# A nanobody against a Streptomyces winged helix-turn-helix domain

The target was a winged helix-turn-helix domain-containing protein from an unclassified Streptomyces, possibly one domain of the full protein.

Target sequence: MGRTRAAVLHAIATHPGCNTAELAAVLGIGPSGASQHATVLRQAGLVTTLRHRNSAVHTPTSTGLSLLMLHN

Starting nanobody, numbered sequentially like the target: QVQLQESGGGLEQAGDSLRLSCAASGLTFSTYAMGWFRQAPGKEREFVAYISSNGSFTYYTNSVKGRFTISRDNAKNTVYLQMNSLKPEDTAVYYCARTAPGYYLNRAEAYDYWGQGTQVTVSS

The two are predicted to dock like this:
Amino acid sequence: MGRTRAAVLHAIATHPGCNTAELAAVLGIGPSGASQHATVLRQAGLVTTLRHRNSAVHTPTSTGLSLLMLHN
Amino acid sequence: QVQLQESGGGLEQAGDSLRLSCAASGLTFSTYAMGWFRQAPGKEREFVAYISSNGSFTYYTNSVKGRFTISRDNAKNTVYLQMNSLKPEDTAVYYCARTAPGYYLNRAEAYDYWGQGTQVTVSS
């Protein structure tokens, strides 16, 4: 997983339930960039996106969390 | 000026339980995920447990899974580590730490503030 996608997954894992605007703010990028990264992670099975009170919110999957753990 | 202070360490016998606390000072404690690490003499600091900012996700290193529980109380700015069924191999200085922006949750480099540590000693 590339450094950018790892950083996005890390932000979601540390802020579970964040919406795309919050994710963009944490990452210091534009909302469309944050949305694109979240979509890639969701399509890869690393994040789920759910609707909650008019917002799309992101949480990590168990697979996503395991990729944030370096196994030696 | 984030400060973390661990407490609750001590001398225990194998099979005993012990609860560690980590008090944080800072206005934004509830926006940070937290971790526990430990360091035995002559070894590198190793990851023990992780908890997300709202407490909804936890992760444990394999050697403590089922015995240790990480929890948090954001109203008290405190993280806990409940350690049950202690083993001599759990002997270490235990550190709590606050996440930084990073890549891995089980690497010390992903944490930017650390407590001073509390000693846990488990005799057979």

Every structure and every change in binding described here was predicted by computation, and none was measured.

## CDR3 and the ends of the target chain

The first mutant combined T99G and Y104R in the nanobody's CDR3. T99 had grazed target T14, while Y104 lay against target L68, M69 and L70. With these substitutions engineered in, the target was predicted to find the nanobody a looser partner. No reliable bound arrangement emerged. Arginine may have suited that greasy stretch poorly, though the glycine could also have contributed. The starting design remained the parent, the best design so far.

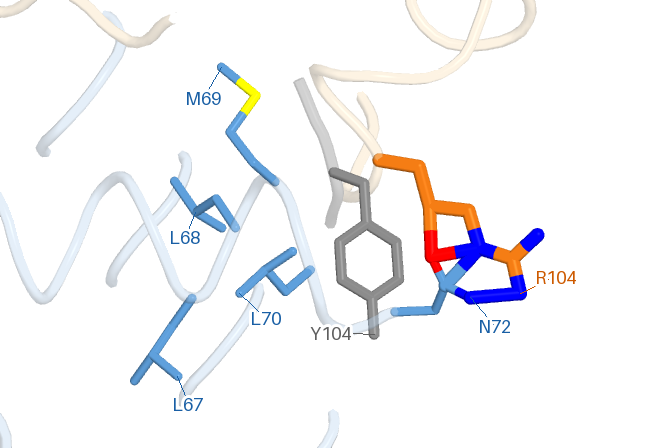
Y104R beside target L68, M69 and L70, with the old side chain in gray, the new one in orange and target residues in blue. Dashes in these pictures mark polar contacts in a single prediction; the description keeps to bonds found in a majority of the models.

T99G was next paired with L105G. The leucine had nestled against target H10, L68 and M69, sharing a main-chain hydrogen bond with L68. Put simply, the mutant was predicted to stick less tightly. Its placement was uncertain, perhaps because two glycines removed packing surface and loosened the loop.

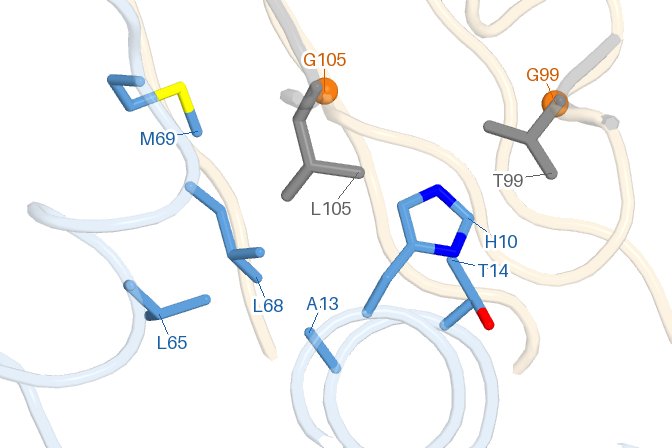
L105G and T99G, overlaid on the parent's pose, near target H10, T14, L68 and M69.

R107P replaced an arginine that rested against target L70. Relative to the parent, this substitution alone made a poorer predicted binder, with no dependable docking position. Proline lacks arginine's reach and restricts the backbone, either of which could have disturbed CDR3.

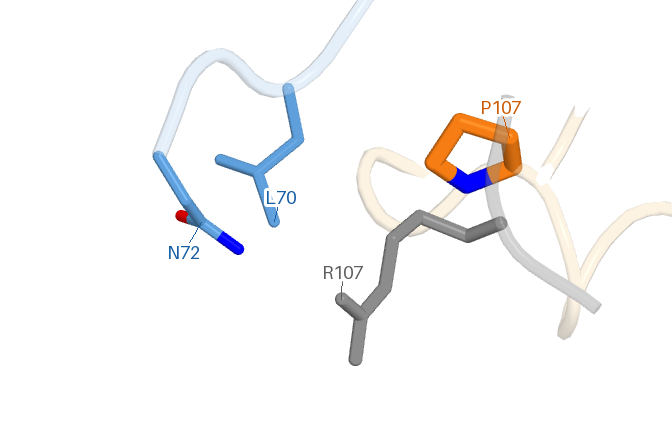
R107P, overlaid on the parent's pose, near target L70 and N72.

S52D and L105M altered the CDR2 serine touching target P16 and the leucine against target H10, L68 and M69. The target was expected to find this mutant a looser partner, and the complex could not be modelled with confidence. Burying a charge beside proline may have been costly, as may exchanging branched leucine for flexible methionine.

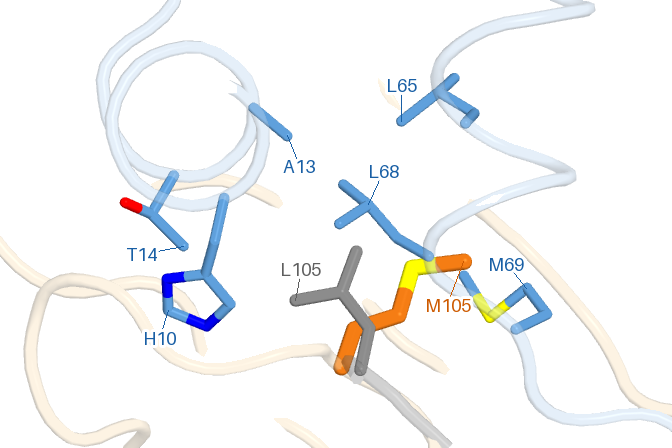
L105M, overlaid on the parent's pose, near target H10, L68 and M69.

Y103E came with N106F. Y103 had hydrogen-bonded to target R3 and touched R3, A6 and A7; N106 had contacted target M69 and L70 and hydrogen-bonded to the L70 backbone. The pair was predicted to make the nanobody stick less tightly, and no clear binding mode appeared. Glutamate offers the alanines little nonpolar surface and phenylalanine has no hydrogen-bonding group, so either could have been responsible.

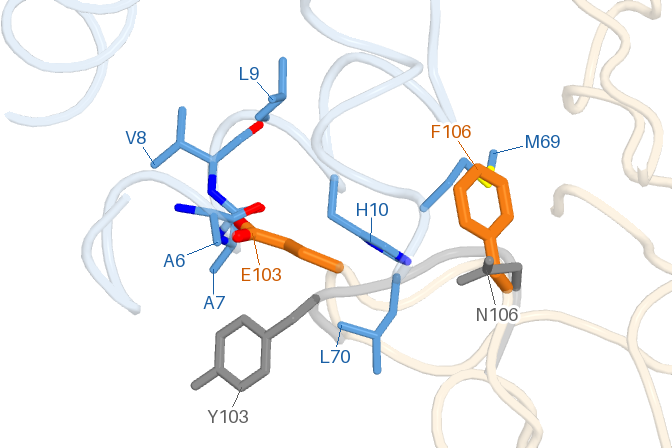
Y103E and N106F, overlaid on the parent's pose, near target A6, A7, M69 and L70.

## The T14 and L68–L70 surfaces

A33Y enlarged a CDR1 alanine lying against target T14, while N106G removed the amide bonded to the target's L70 backbone. Relative to the parent, the mutant was a poorer computed binder, with an unresolved interface. Tyrosine may have crowded a space that fitted a methyl group, and glycine could not replace the amide.

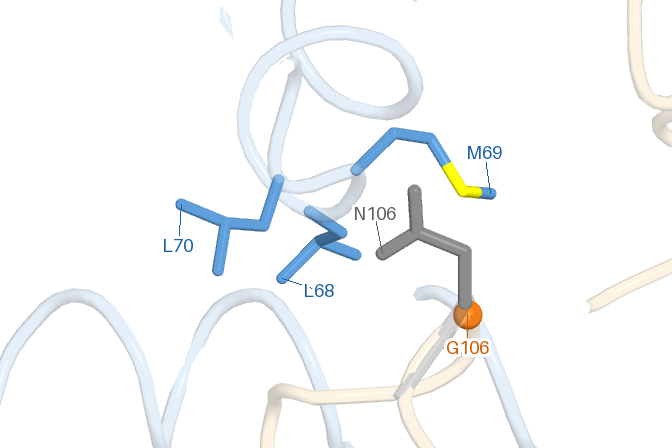
N106G, overlaid on the parent's pose, near target L68, M69 and L70.

Y59V and L105F changed two residues that both touched target M69, with L105 also reaching target H10 and L68. The target was predicted to find the result a looser partner, and no trustworthy complex was obtained. Both new residues were hydrophobic, which suggested that shape mattered too: valine might have fallen short, or phenylalanine been too bulky.

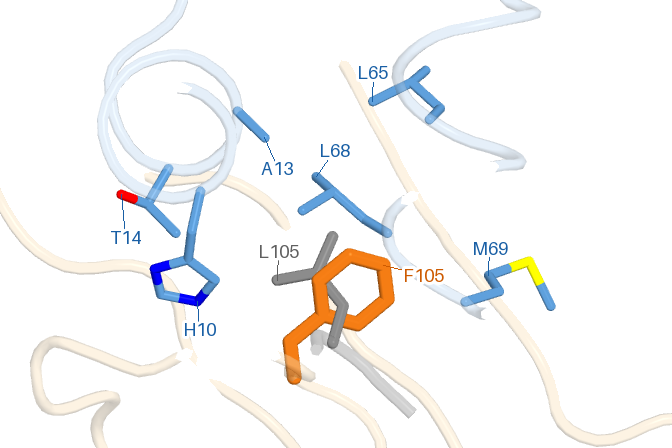
L105F among target H10, L65, L68 and M69.

S53G and L105N replaced a CDR2 serine hydrogen-bonded to the target's T14 backbone and the leucine against target L68 and M69. Put simply, the nanobody was expected to stick less tightly. Its position was ill defined, plausibly because glycine lacked the hydroxyl or asparagine brought a polar group to a nonpolar patch.

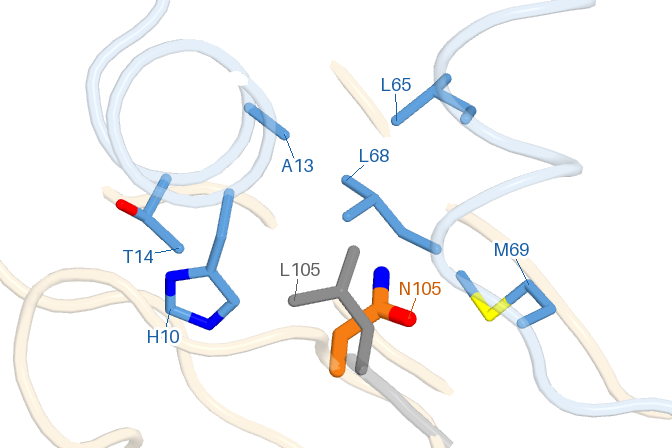
L105N, overlaid on the parent's pose, near target H10, L68 and M69.

P101N and N106V changed a CDR3 proline that brushed target H10 and the asparagine bonded to target L70. Compared with the parent, this was a poorer predicted binder, without a settled orientation. Losing proline may have relaxed the loop, and valine's side chain could not donate a hydrogen bond.

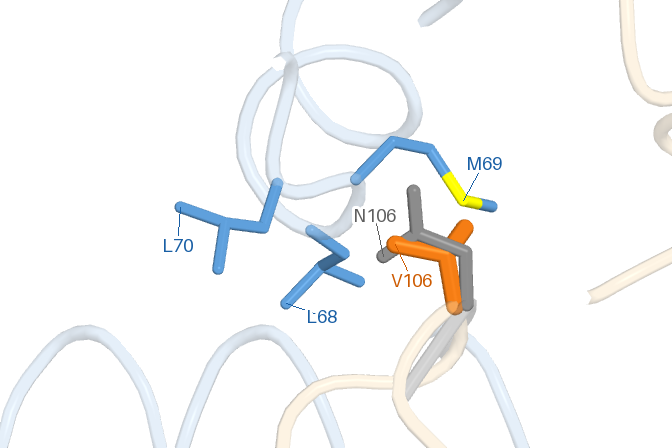
N106V, overlaid on the parent's pose, near target L68, M69 and L70.

T99S trimmed the threonine at the edge of target T14, and N106Y put a ring in place of the amide beside target M69 and L70. The target was expected to find this mutant a looser partner. Its contacts could not be assigned reliably, but tyrosine's hydroxyl probably lay too far out to substitute for the amide, and serine offered less packing surface than threonine.

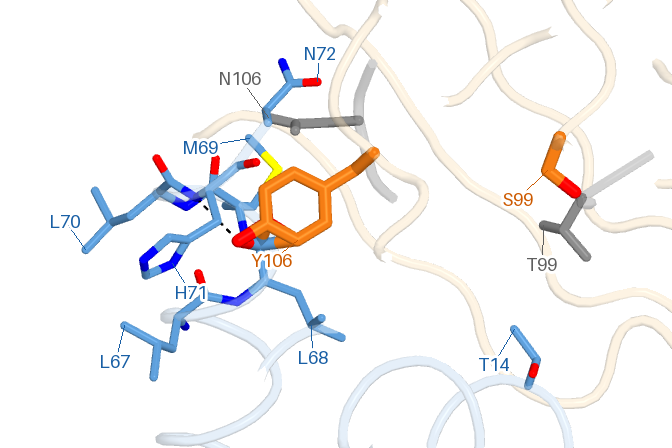
N106Y and T99S near target T14, M69 and L70.

S53K and Y104L replaced the serine bonded to the target's T14 backbone and the ring spanning target L68 to L70. Together they were predicted to make the nanobody stick less tightly, again leaving the complex uncertain. Lysine may have been too long for the serine's role, or leucine too small for the ring's. None of the mutants so far had displaced the parent.

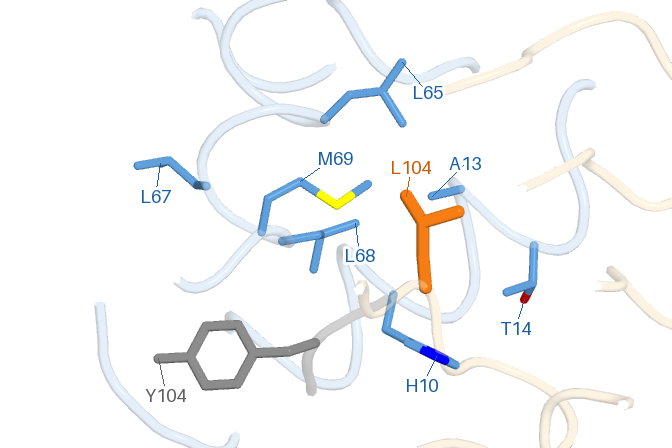
Y104L, overlaid on the parent's pose, near target L67, L68 and M69.

## CDR2 between P16 and M69

S56Y and Y59F changed a serine that skimmed target P16 and the tyrosine against target M69. Relative to the parent, the mutant was predicted to be a roughly equivalent binder and was not carried forward. Y56 found no consistent contact, while F59 still met M69, suggesting that the ring mattered more than its hydroxyl. Elsewhere, the backbone of nanobody G102 gained a hydrogen bond to target H10, and Y103 lost its hold on target R3.

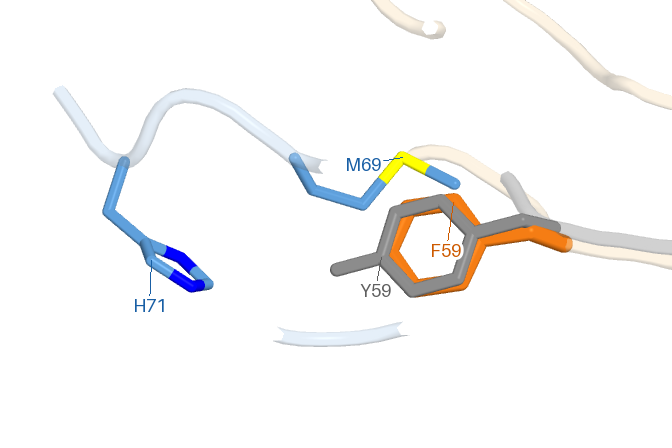
Y59F beside target M69 and H71.

Y50Q came with F57N. Y50 had hydrogen-bonded to the target's A13 backbone, and F57 had covered target P16, T59, P60 and L65. The target was predicted to find this nanobody a looser partner, and no convincing complex formed in the model. Glutamine may not have reached A13, and asparagine was probably too polar for the proline and leucine surface. The parent was kept.

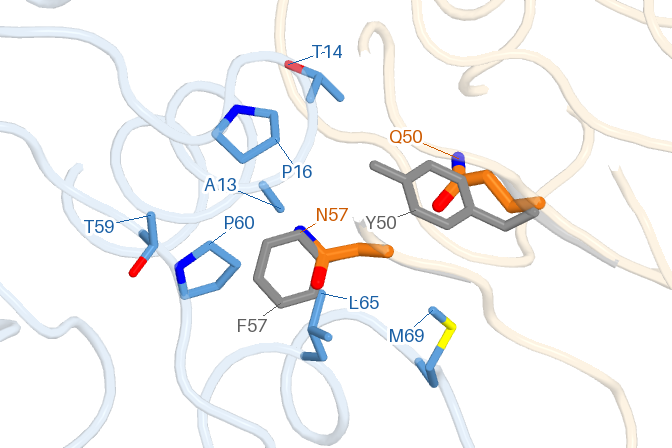
F57N and Y50Q, overlaid on the parent's pose, near target A13, P16, P60 and L65.

## CDR3 from H10 to L70

Y103W and N106T changed the tyrosine against target R3, A6 and A7 and the asparagine bonded to target L70. Put simply, the mutant was computed to stick less tightly. Its binding geometry stayed unclear; tryptophan may have been too large, or threonine too short to keep the hydrogen bond.

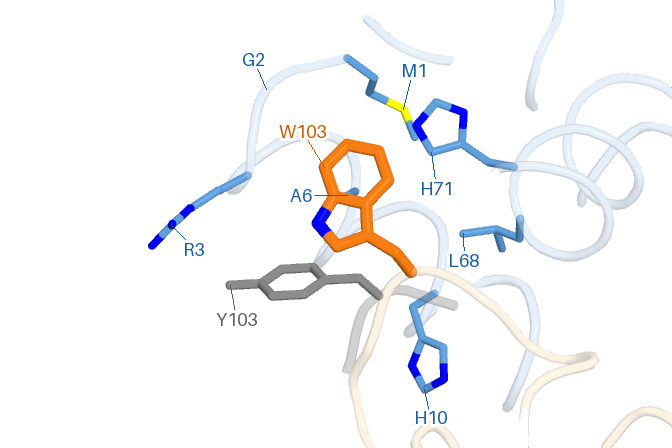
Y103W near target R3, A6 and H10.

R107D reversed the charge of the residue leaning on target L70. Relative to the unchanged parent, it made a poorer predicted binder that could not be placed securely. Aspartate, like proline, is much shorter than arginine, so both results may have reflected loss of the long hydrocarbon stem beside the leucine.

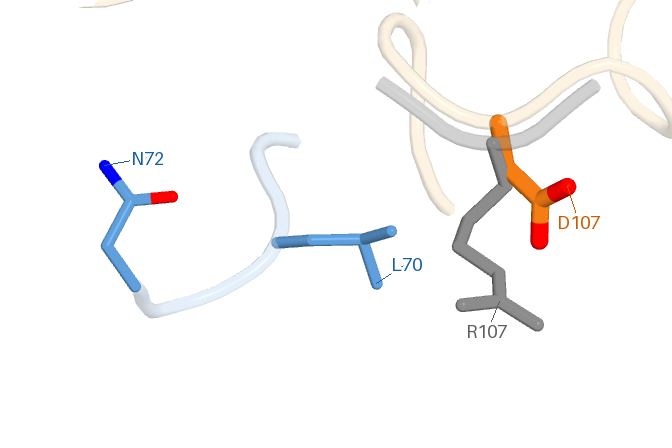
R107D near target L70 and N72.

T99I replaced the threonine that grazed target T14 with a similarly branched, nonpolar residue. With this substitution engineered in, the target was predicted to find the nanobody a tighter partner, and the mutant became the parent. I99 lightly touched both target H10 and T14. These faint contacts explained little, but extra nonpolar bulk may have filled space or steadied CDR3, which would also fit the losses in mutants carrying glycine or serine here.

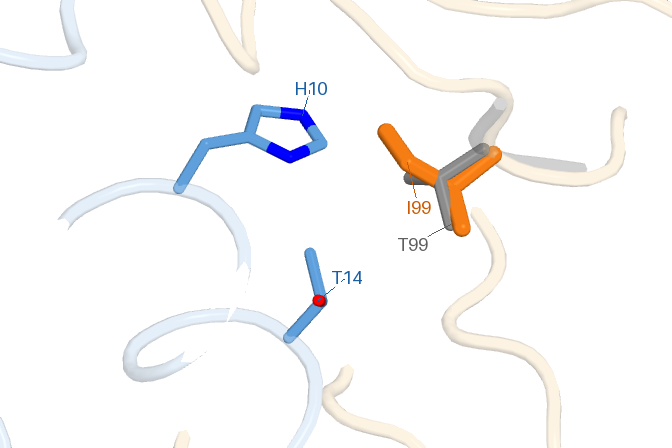
T99I beside target H10 and T14.

## The P16, P60 and L65 patch and the A6 helix

S56A and F57V were made on the T99I parent, in which S56 skimmed target P16 and F57 made firm contact only with target L65. Put simply, the pair was predicted to make the nanobody stick far more tightly, and both were carried forward. A56 still only brushed P16, but V57 met P16, P60 and L65. Nanobody S52 gained contact with target T14 and N54 with target P16, while L105 drew away from target H10. A compact nonpolar side chain probably let CDR2 settle closer, although the two substitutions were not tested separately.

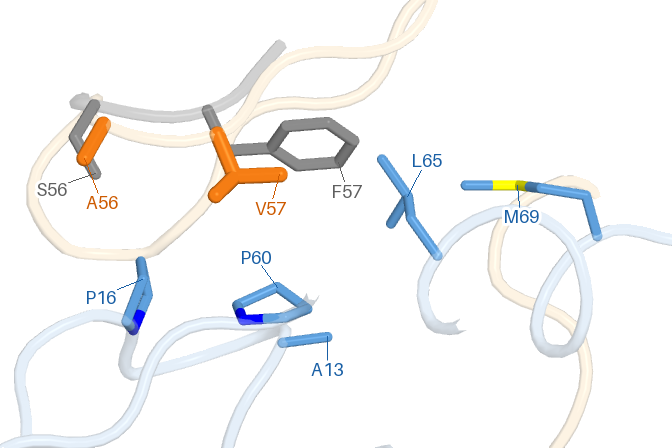
F57V and S56A near target P16, P60 and L65.

V57I lengthened the valine against target P16, P60 and L65, and Y103F removed the hydroxyl from a ring that, in this parent, only grazed target H10. Relative to the parent, the mutant was a better predicted binder, and both substitutions were kept. I57 held the same partners, while F103 lay against target A6. Fuller packing at 57, a less polar ring beside the alanine, or both could have accounted for the gain.

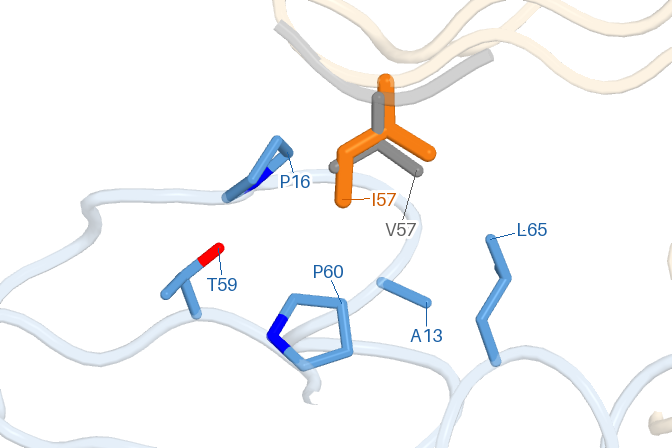
V57I near target P16, P60 and L65.

## The complex and the target's preferences

The best design overall carried S56A, F57I, T99I and Y103F. It was predicted to bind far better than the starting nanobody, with a confidently modelled interface.

Final sequence: QVQLQESGGGLEQAGDSLRLSCAASGLTFSTYAMGWFRQAPGKEREFVAYISSNGAITYYTNSVKGRFTISRDNAKNTVYLQMNSLKPEDTAVYYCARIAPGFYLNRAEAYDYWGQGTQVTVSS

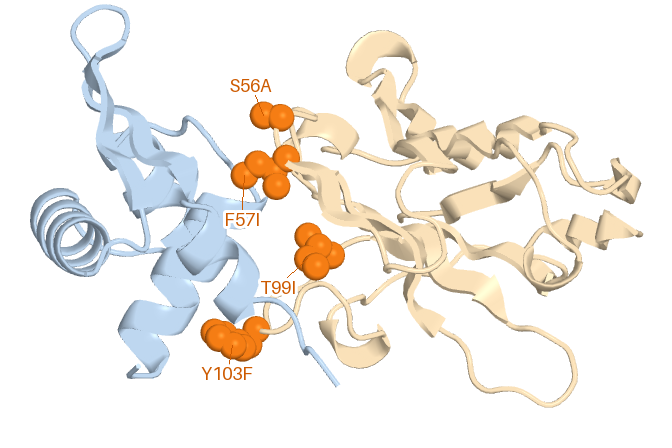
The whole final complex, with the target pale blue, the nanobody pale orange and the side chains that differ from the start as orange spheres.

The predictions favored branched aliphatic side chains at two nanobody positions: 57, against target P16, P60 and L65, and 99, against target T14. Phenylalanine at 103 suited target A6, and alanine at 56 accompanied the largest gain.

They also favored keeping nanobody Y104, L105, N106 and R107 along target L68 to L70, supplying a broad ring, a leucine, a hydrogen-bonding amide and a long stem. An aromatic residue at 59 covered target M69. Around target A13 to P16, small A33 and S52 provided close packing, while T31, Y50, S53 and N54 provided hydrogen bonds, mostly to the target's backbone.

The clearest changes to avoid were proline and aspartate at 107, each tested alone. Every mutant altering 104, 105 or 106 also lost predicted affinity, as did those altering 33, 50, 52 or 53, shrinking 99 or putting asparagine at 57, though always alongside a second substitution. Overall, the predictions favored preserving the hydrogen bonds to the target's backbone and fitting modest nonpolar side chains around them.